Engineer: The target is ParE, a plasmid stabilization system protein from an unclassified Flavobacterium. Its sequence, possibly just one domain, is: MLKSVRWSSFASKDLSNLLDYLEAKWNKKVCLNFIEKLDHSIHQIQINPAQFPYFNASLQIRKCVITKHNSLFYRVTSTRIEILRLYDTRQNPNDFSF

Our starting minibinder, 87 residues long, is: SALIEFLRDLIEEVEKQPMSLEELREDFRIFSKGYEIIIELYKNNKKIIKEAKKLRKRFIKIFIRKAASNGYYIISEEELEKELEEE

Predicted complex (target, then binder):
């Protein structure tokens, strides 16, 4: 019933880098709290894939805000939810591409 | 859990194509971090824990095989197999 989730190679690297940053600057508990919020956000996308607005309608890319500093960019296909990028807006969002 | 799918997708990527030893080490670090998070976050969910442990065993086997395919016979296979034998 719910669409499966697939992480792009870019999104996987984005997550790894963010977790390294959070652990180095803060601690492991901050990393765990972020993952809880990420899982919640992805579950909300699975429940209703169209609930979050388009970031780029031409490419069918939607944006889900996870925290005030981090947003998840995804696309919905007929079979799955593709996680495309995980941006940390504090790191220079204009330098990221899809 | 989206993090279980994350680990599964990582295994499939590693399995699908040749990788340098540096790329394999990076993917092992990413997998291990995701695994530790799942174990800690979902410690009371036996189904998720069982699936995570199954994925770790699969990843370790693929890691050993891919390293050997690159001409790097790592060494502590017994140590890695010990980590796979969880009872």
């Amino acid at each position: 019933m719910l669409k499966s989730v697939r992480w792009s190679s870019f999104a996987s690297k984005d997550l790894s880098n963010l977790l390294d940053y959070l652990e180095a600057k803060w601690n492991k508990k901050v990393c765990l709290n972020f993952i809880e919020k990420l899982d919640h956000s992805i579950h909300q996308i699975q429940i209703n894939p169209a609930q979050f607005p388009y970031f780029n309608a031409s490419l069918q890319i939607r944006k889900c805000v996870i925290t005030k500093h981090n947003s998840l960019f995804y696309r919905v296909t007929s079979t799955r939810i593709e996680i495309l990028r995980l941006y940390d807006t504090r790191q220079n969002p204009n330098d990221f591409s899809f | 859990s989206a993090l279980i799918e994350f680990l599964r997708d990582l295994i499939e990527e590693v399995e699908k194509q040749p990788m340098s030893l540096e790329e394999l080490r990076e993917d092992f670090r990413i997998f291990s971090k995701g695994y530790e998070i799942i174990i800690e976050l979902y410690k009371n969910n036996k189904k998720i824990i069982k699936e995570a442990k199954k994925l770790r065993k699969r990843f370790i086997k693929i890691f050993i095989r891919k390293a050997a395919s690159n001409g790097y016979y790592i060494i502590s296979e017994e140590e890695l197999e010990k980590e796979l034998e969880e009872e």

Where is the site?

Analyst: It spans a short strand, target V5 to W7, and helical residues from S9 to I42. Every structure here, and every verdict on whether binding rises, falls or holds, comes from computation rather than measurement.

Engineer: The first candidate is F6M, in the binder's first helix. What does the phenylalanine touch?

Analyst: That is unknown, because the starting design has no reliable placement on the target. With F6M, predicted binding is greatly improved, and this becomes the parent sequence. M6 nestles against target W7, S12 and L15. A flexible, unbranched side chain probably fits this largely hydrophobic spot better than a rigid ring.

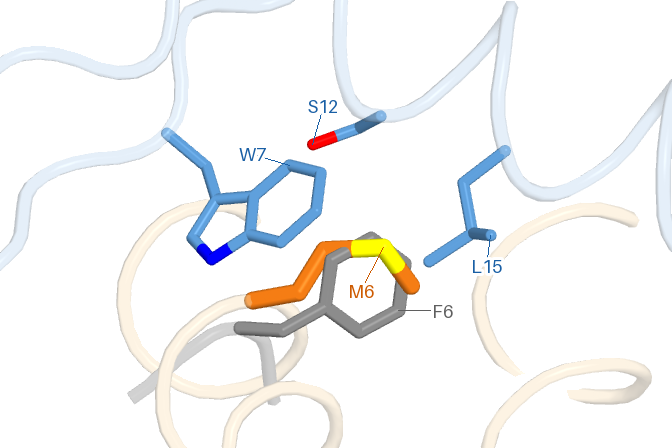
F6M beside target W7, S12 and L15, with the old side chain gray, the new one orange and target residues blue. Dashes in these pictures mark polar contacts in a single prediction; a bond that most other predictions lack is treated as absent in the text.

Engineer: What about R29E, in the second helix?

Analyst: R29 only grazes target S16 in this parent. Predicted binding is sharply reduced, so arginine stays. E29 finds no lasting partner, and binder A2, M6 and K33 lose their packing against target L38, L15 and D20, respectively. The interface may shift as a whole, since the faint local contact hardly explains the drop.

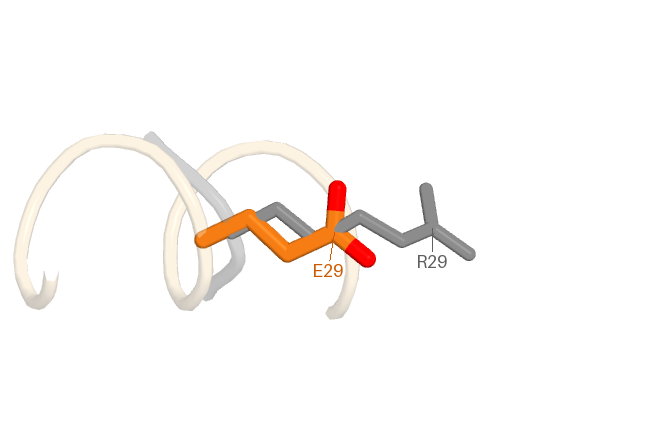
R29E, with no target residue near enough to draw.

Engineer: Next door is I30A. How does a smaller side chain fare?

Analyst: I30 lies against target S12, K13 and S16. Alanine leaves predicted binding much reduced and is dropped. It merely brushes S12 and S16, and fresh contacts from binder L10 to target S12 and binder E12 to target R6 do not compensate. Isoleucine's bulk likely fills the space between the helices.

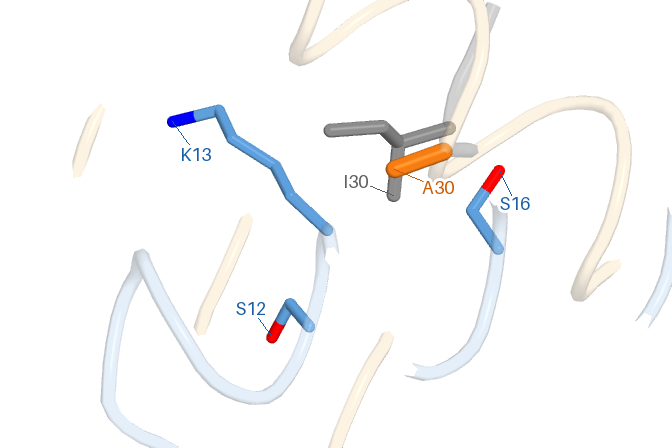
I30A with target S12, K13 and S16.

Engineer: And E36D, farther along that helix?

Analyst: Binder E36 forms a salt bridge with target K28, while sitting near the like-charged target E23. Predicted binding is strongly reduced, and the parent sequence stands. D36 keeps the bridge, binder E12 pairs with target R6, and binder I37 meets target L19. These contacts do not explain the loss.

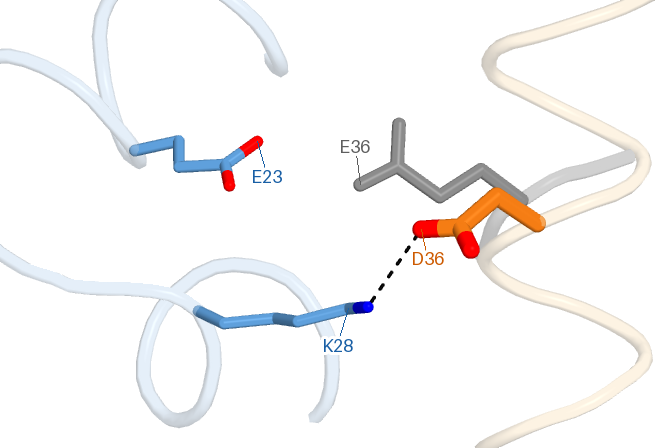
E36D with target E23 and K28.

Engineer: E13D makes the same shortening in the first helix. What happens there?

Analyst: Binder E13 hydrogen-bonds to target S9. With aspartate, predicted binding is improved, giving a new parent sequence. D13 keeps that bond and adds a salt bridge to target R6. The shorter side chain seems to hold its carboxylate where it can serve both partners.

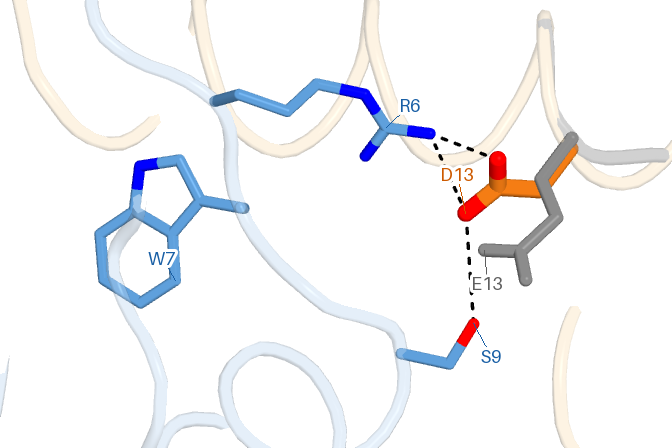
E13D with target R6, W7 and S9.

Engineer: How about E5K/D9E, both in the first helix?

Analyst: Binder E5 skims target V5 and W7. D9 rests against target R6 and W7, forming a salt bridge with R6 and a hydrogen bond to the W7 backbone. The pair's predicted binding is heavily reduced, and neither substitution is kept. The binder no longer has a dependable placement. Glutamate may be too long, or lysine unwelcome near R6, but this candidate cannot separate them.

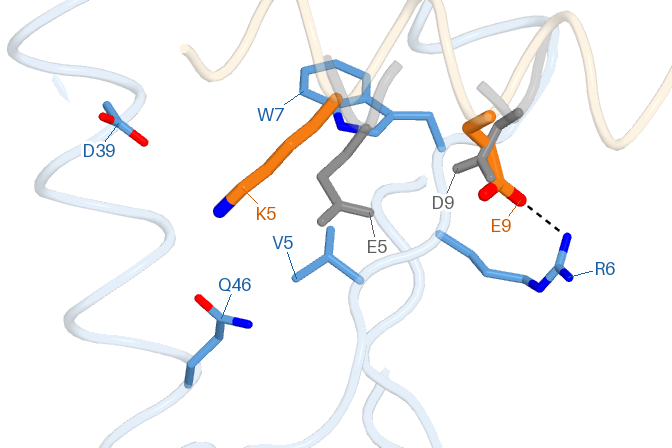
E5K/D9E with target V5, R6, W7, D39 and Q46.

Engineer: What does A2G do, near the start of the chain?

Analyst: A2 touches target L38, and its backbone hydrogen-bonds to target D39. Predicted binding is greatly reduced, so alanine remains. The G2 backbone bonds to both target W7 and D39, but the L38 contact goes, as does binder E26's packing against target K13. Losing the methyl group probably leaves a gap, and glycine may also loosen the helix.

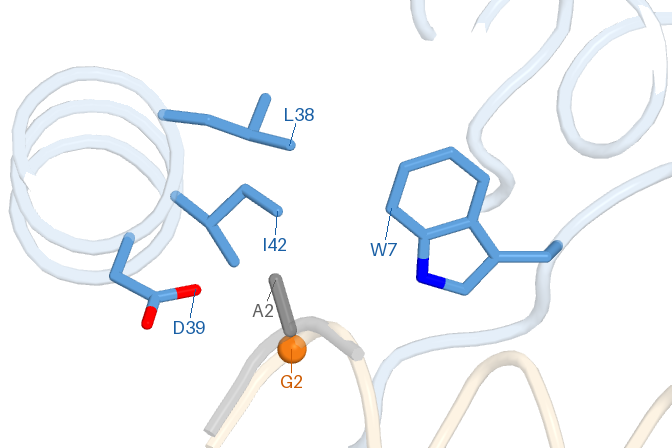
A2G with target W7, L38, D39 and I42.

Engineer: Then consider A2Q/E26P.

Analyst: A2 has those same L38 and D39 contacts, while E26, in the second helix, leans against target K13 and pairs with its charge. Predicted binding is reduced, and the parent sequence is retained. Q2 keeps the backbone bond, hydrogen-bonds to target W7 and touches D39 and I42 instead of L38. P26 has no stable contact. Proline removes a salt bridge and can distort a helix, though either substitution could be responsible.

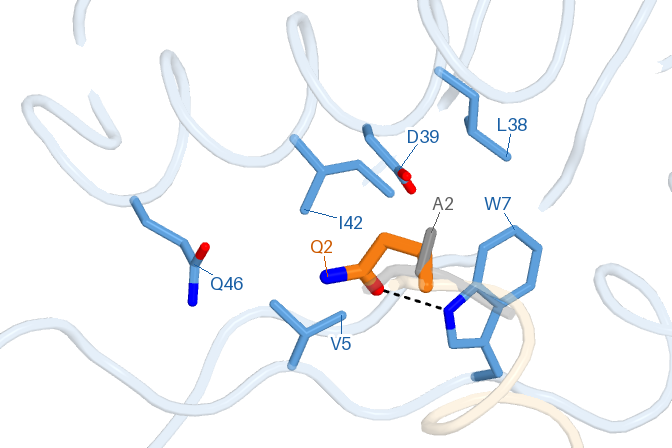
A2Q with target V5, W7, L38, D39, I42 and Q46.

Engineer: Would an aromatic ring suit position 13, as in D13Y?

Analyst: Binder D13 links target R6 and S9. With tyrosine, predicted binding is much reduced, so aspartate stays. Y13 lies against S9 but makes neither polar interaction. Binder E12 picks up R6, apparently a poor replacement for a short acid that engages both residues.

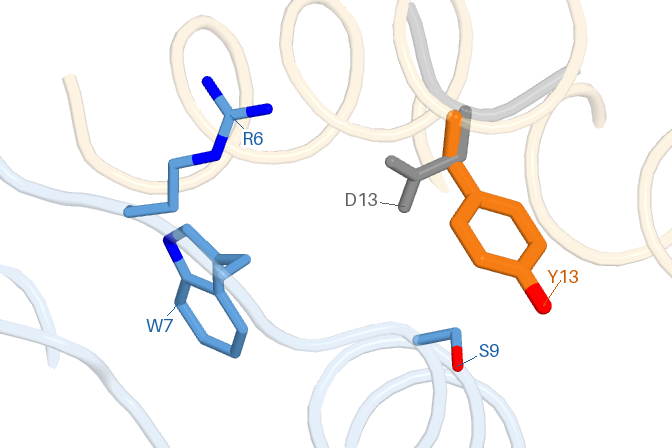
D13Y with target R6, W7 and S9.

Engineer: And D9L on its own?

Analyst: Binder D9 holds target R6 by charge and the W7 backbone by a hydrogen bond, touching both residues. Predicted binding is severely reduced, and leucine is rejected. No trustworthy arrangement of the complex emerges. Leucine cannot hydrogen-bond through its side chain, so it may cover a polar backbone group without satisfying it.

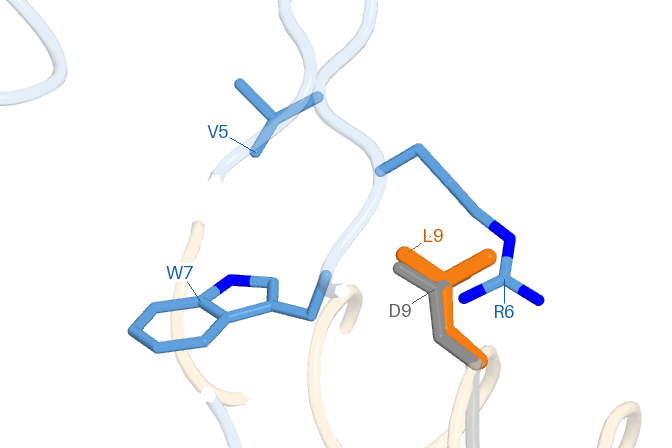
D9L laid onto the parent's pose, with target V5, R6 and W7.

Engineer: What comes of E5D/L41K?

Analyst: Binder E5 has only glancing contact with target V5 and W7. L41, in the second helix, sits against target L32, I35 and E36. Predicted binding is improved, and both substitutions enter the parent sequence. D5 remains peripheral. K41 keeps all of leucine's neighbours and adds a salt bridge to target E36, while binder I37 moves from target L32 to K28. Lysine's hydrocarbon stem and charged tip plausibly suit this mixed patch, but its share of the gain is not isolated.

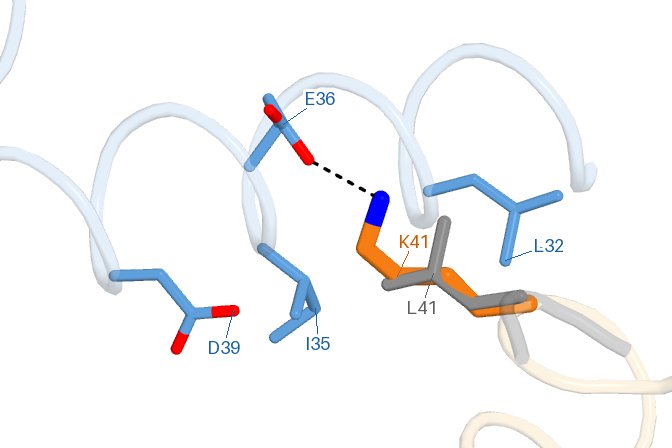
L41K with target L32, I35, E36 and D39.

Engineer: Returning to position 30, how does I30H do?

Analyst: Isoleucine covers target S12, K13 and S16. Histidine leaves predicted binding sharply reduced and is discarded. H30 touches K13 and S16 and hydrogen-bonds to S16, but loses S12, and binder E26 loses its bridge to K13. Taken with alanine, this suggests that a well-fitting hydrophobic shape matters more here than an added hydrogen bond.

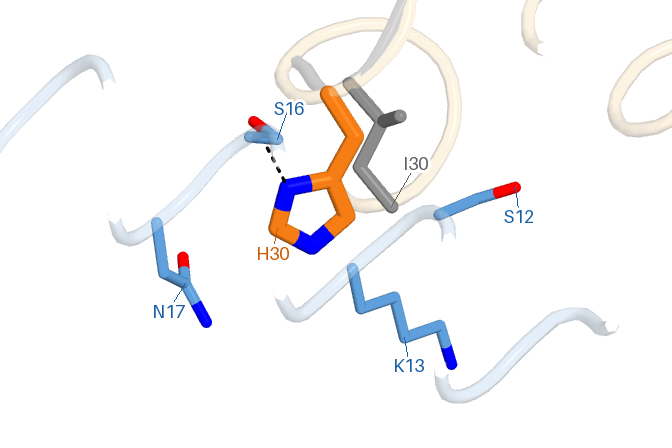
I30H with target S12, K13, S16 and N17.

Engineer: R29E comes up again, now as R29E/R56K.

Analyst: In the current parent, R29 hydrogen-bonds to target S16 and N17 and forms a salt bridge with D20. R56, in the third helix, has no consistent target contact. Predicted binding is essentially unchanged, and the parent sequence stays. E29 just brushes S16, and K56 remains unengaged. The contacts do not explain why R29E is tolerated this time; the altered parent or R56K could be involved.

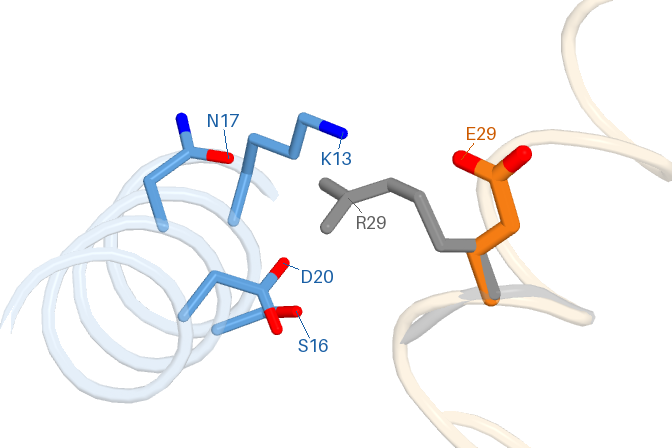
R29E with target K13, S16, N17 and D20.

Engineer: What about R25K, in the second helix?

Analyst: R25 has no lasting partner on the target. Predicted binding is about the same, so the substitution is not adopted. K25 has no partner either, and exchanging positive residues outside the interface probably alters little.

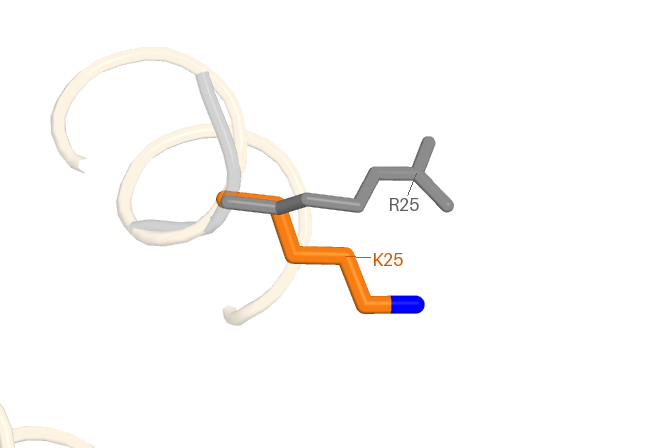
R25K, with no target residue within drawing range.

Engineer: E12D/E26D shortens an acid in each of the first two helices. What follows?

Analyst: Binder E12 makes no regular contact in the parent, whereas E26 touches target K13 and forms a salt bridge with it. Predicted binding is effectively unchanged, and neither is carried forward. D12 stays free, and D26 keeps the bridge without the packing. Binder M6 also loses target L15. Preserving the charge pair may be enough at position 26.

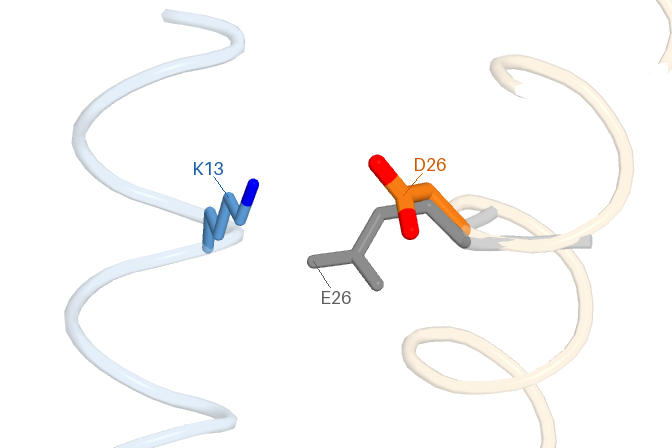
E26D with target K13.

Engineer: How does the first helix take A2W/D9M?

Analyst: A2 sits by target L38 and D39, and binder D9 engages target R6 and W7. Predicted binding is greatly reduced, so the pair is dropped. W2 reaches target W7, L15, L38 and I42 and hydrogen-bonds to D39. M9 only rests against R6, without its predecessor's polar bonds. Binder I37 trades target K28 for I35 and K41 pairs with target D39, but binder L3 loses target I35 and D13 loses target R6. Tryptophan may displace the helix, or methionine may fail as leucine does.

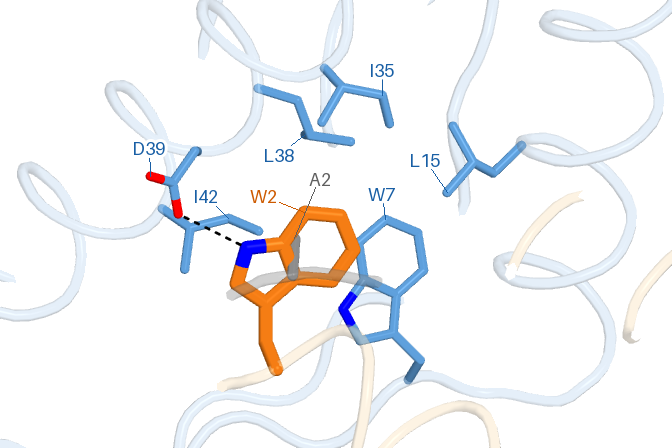
A2W with target W7, L15, I35, L38, D39 and I42.

Engineer: What if position 9 takes serine, D9S?

Analyst: The aspartate supplies both the salt bridge to target R6 and the bond to the W7 backbone. With serine, predicted binding is roughly unchanged, and the parent sequence is kept. Binder S9 still touches both residues and preserves the backbone bond. Binder E12 now pairs with target R6 and R80, and binder D5 settles against target V5. A small hydrogen-bonding side chain therefore seems more important than charge, at least when a neighbour can take over R6.

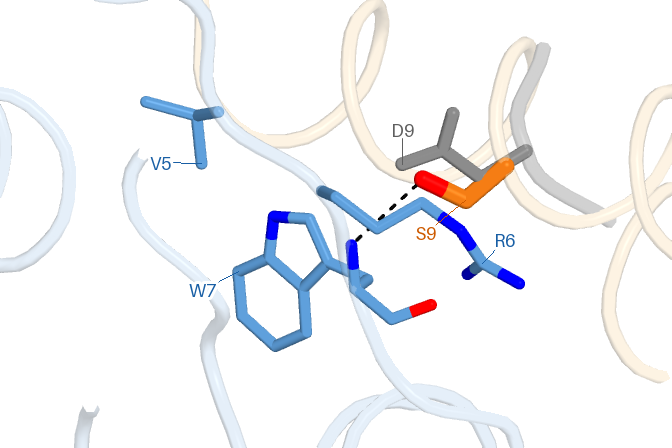
D9S with target V5, R6 and W7.

Engineer: And E12D alone?

Analyst: Binder E12 has no persistent target contact in the parent. Predicted binding again comes out about unchanged, and E12 stays. D12 is likewise unengaged, which probably explains the tolerance, although binder M6 loses touch with target L15.

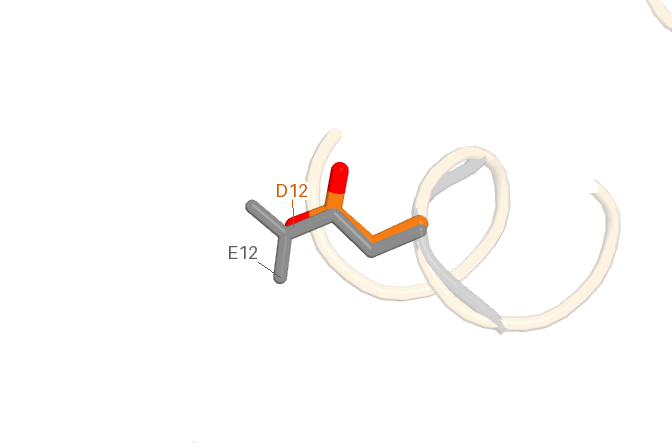
E12D, with no target residue close enough to show.

Engineer: Which design is best overall?

Analyst: The one carrying E5D/F6M/E13D/L41K, with a confidently modelled interface and predicted binding greatly improved over the start: SALIDMLRDLIEDVEKQPMSLEELREDFRIFSKGYEIIIEKYKNNKKIIKEAKKLRKRFIKIFIRKAASNGYYIISEEELEKELEEE

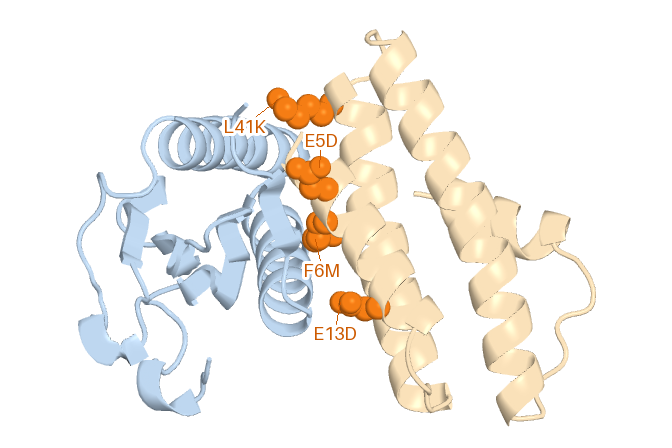
The final complex, with the target pale blue, the binder pale orange and side chains that differ from the start as orange spheres.

Engineer: So what does this target want from a binder?

Analyst: The predictions favor two helices that combine fitted hydrophobic contacts with well-placed polar ones. On the first, they favor alanine at position 2 beside target L38, methionine at 6 against W7, S12 and L15, aspartate or serine at 9 for the W7 backbone, and aspartate at 13 for R6 and S9.

On the second, they favor isoleucine at 30, an acid at 26 facing target K13, and glutamate at 36 facing K28. Lysine at 41 pairs with target E36, though its benefit appears only alongside E5D. Binder K33 also bridges to target D20 and E23 but is never varied, and the value of R29 depends on context. Positions 12 and 25 tolerate conservative substitutions.

The predictions argue against glycine at 2, hydrophobic replacements at 9, tyrosine at 13, alanine or histidine at 30, and aspartate at 36. Extra contacts alone are no guarantee, and even shortening an acid by one carbon can raise or lower predicted binding, depending on where it sits.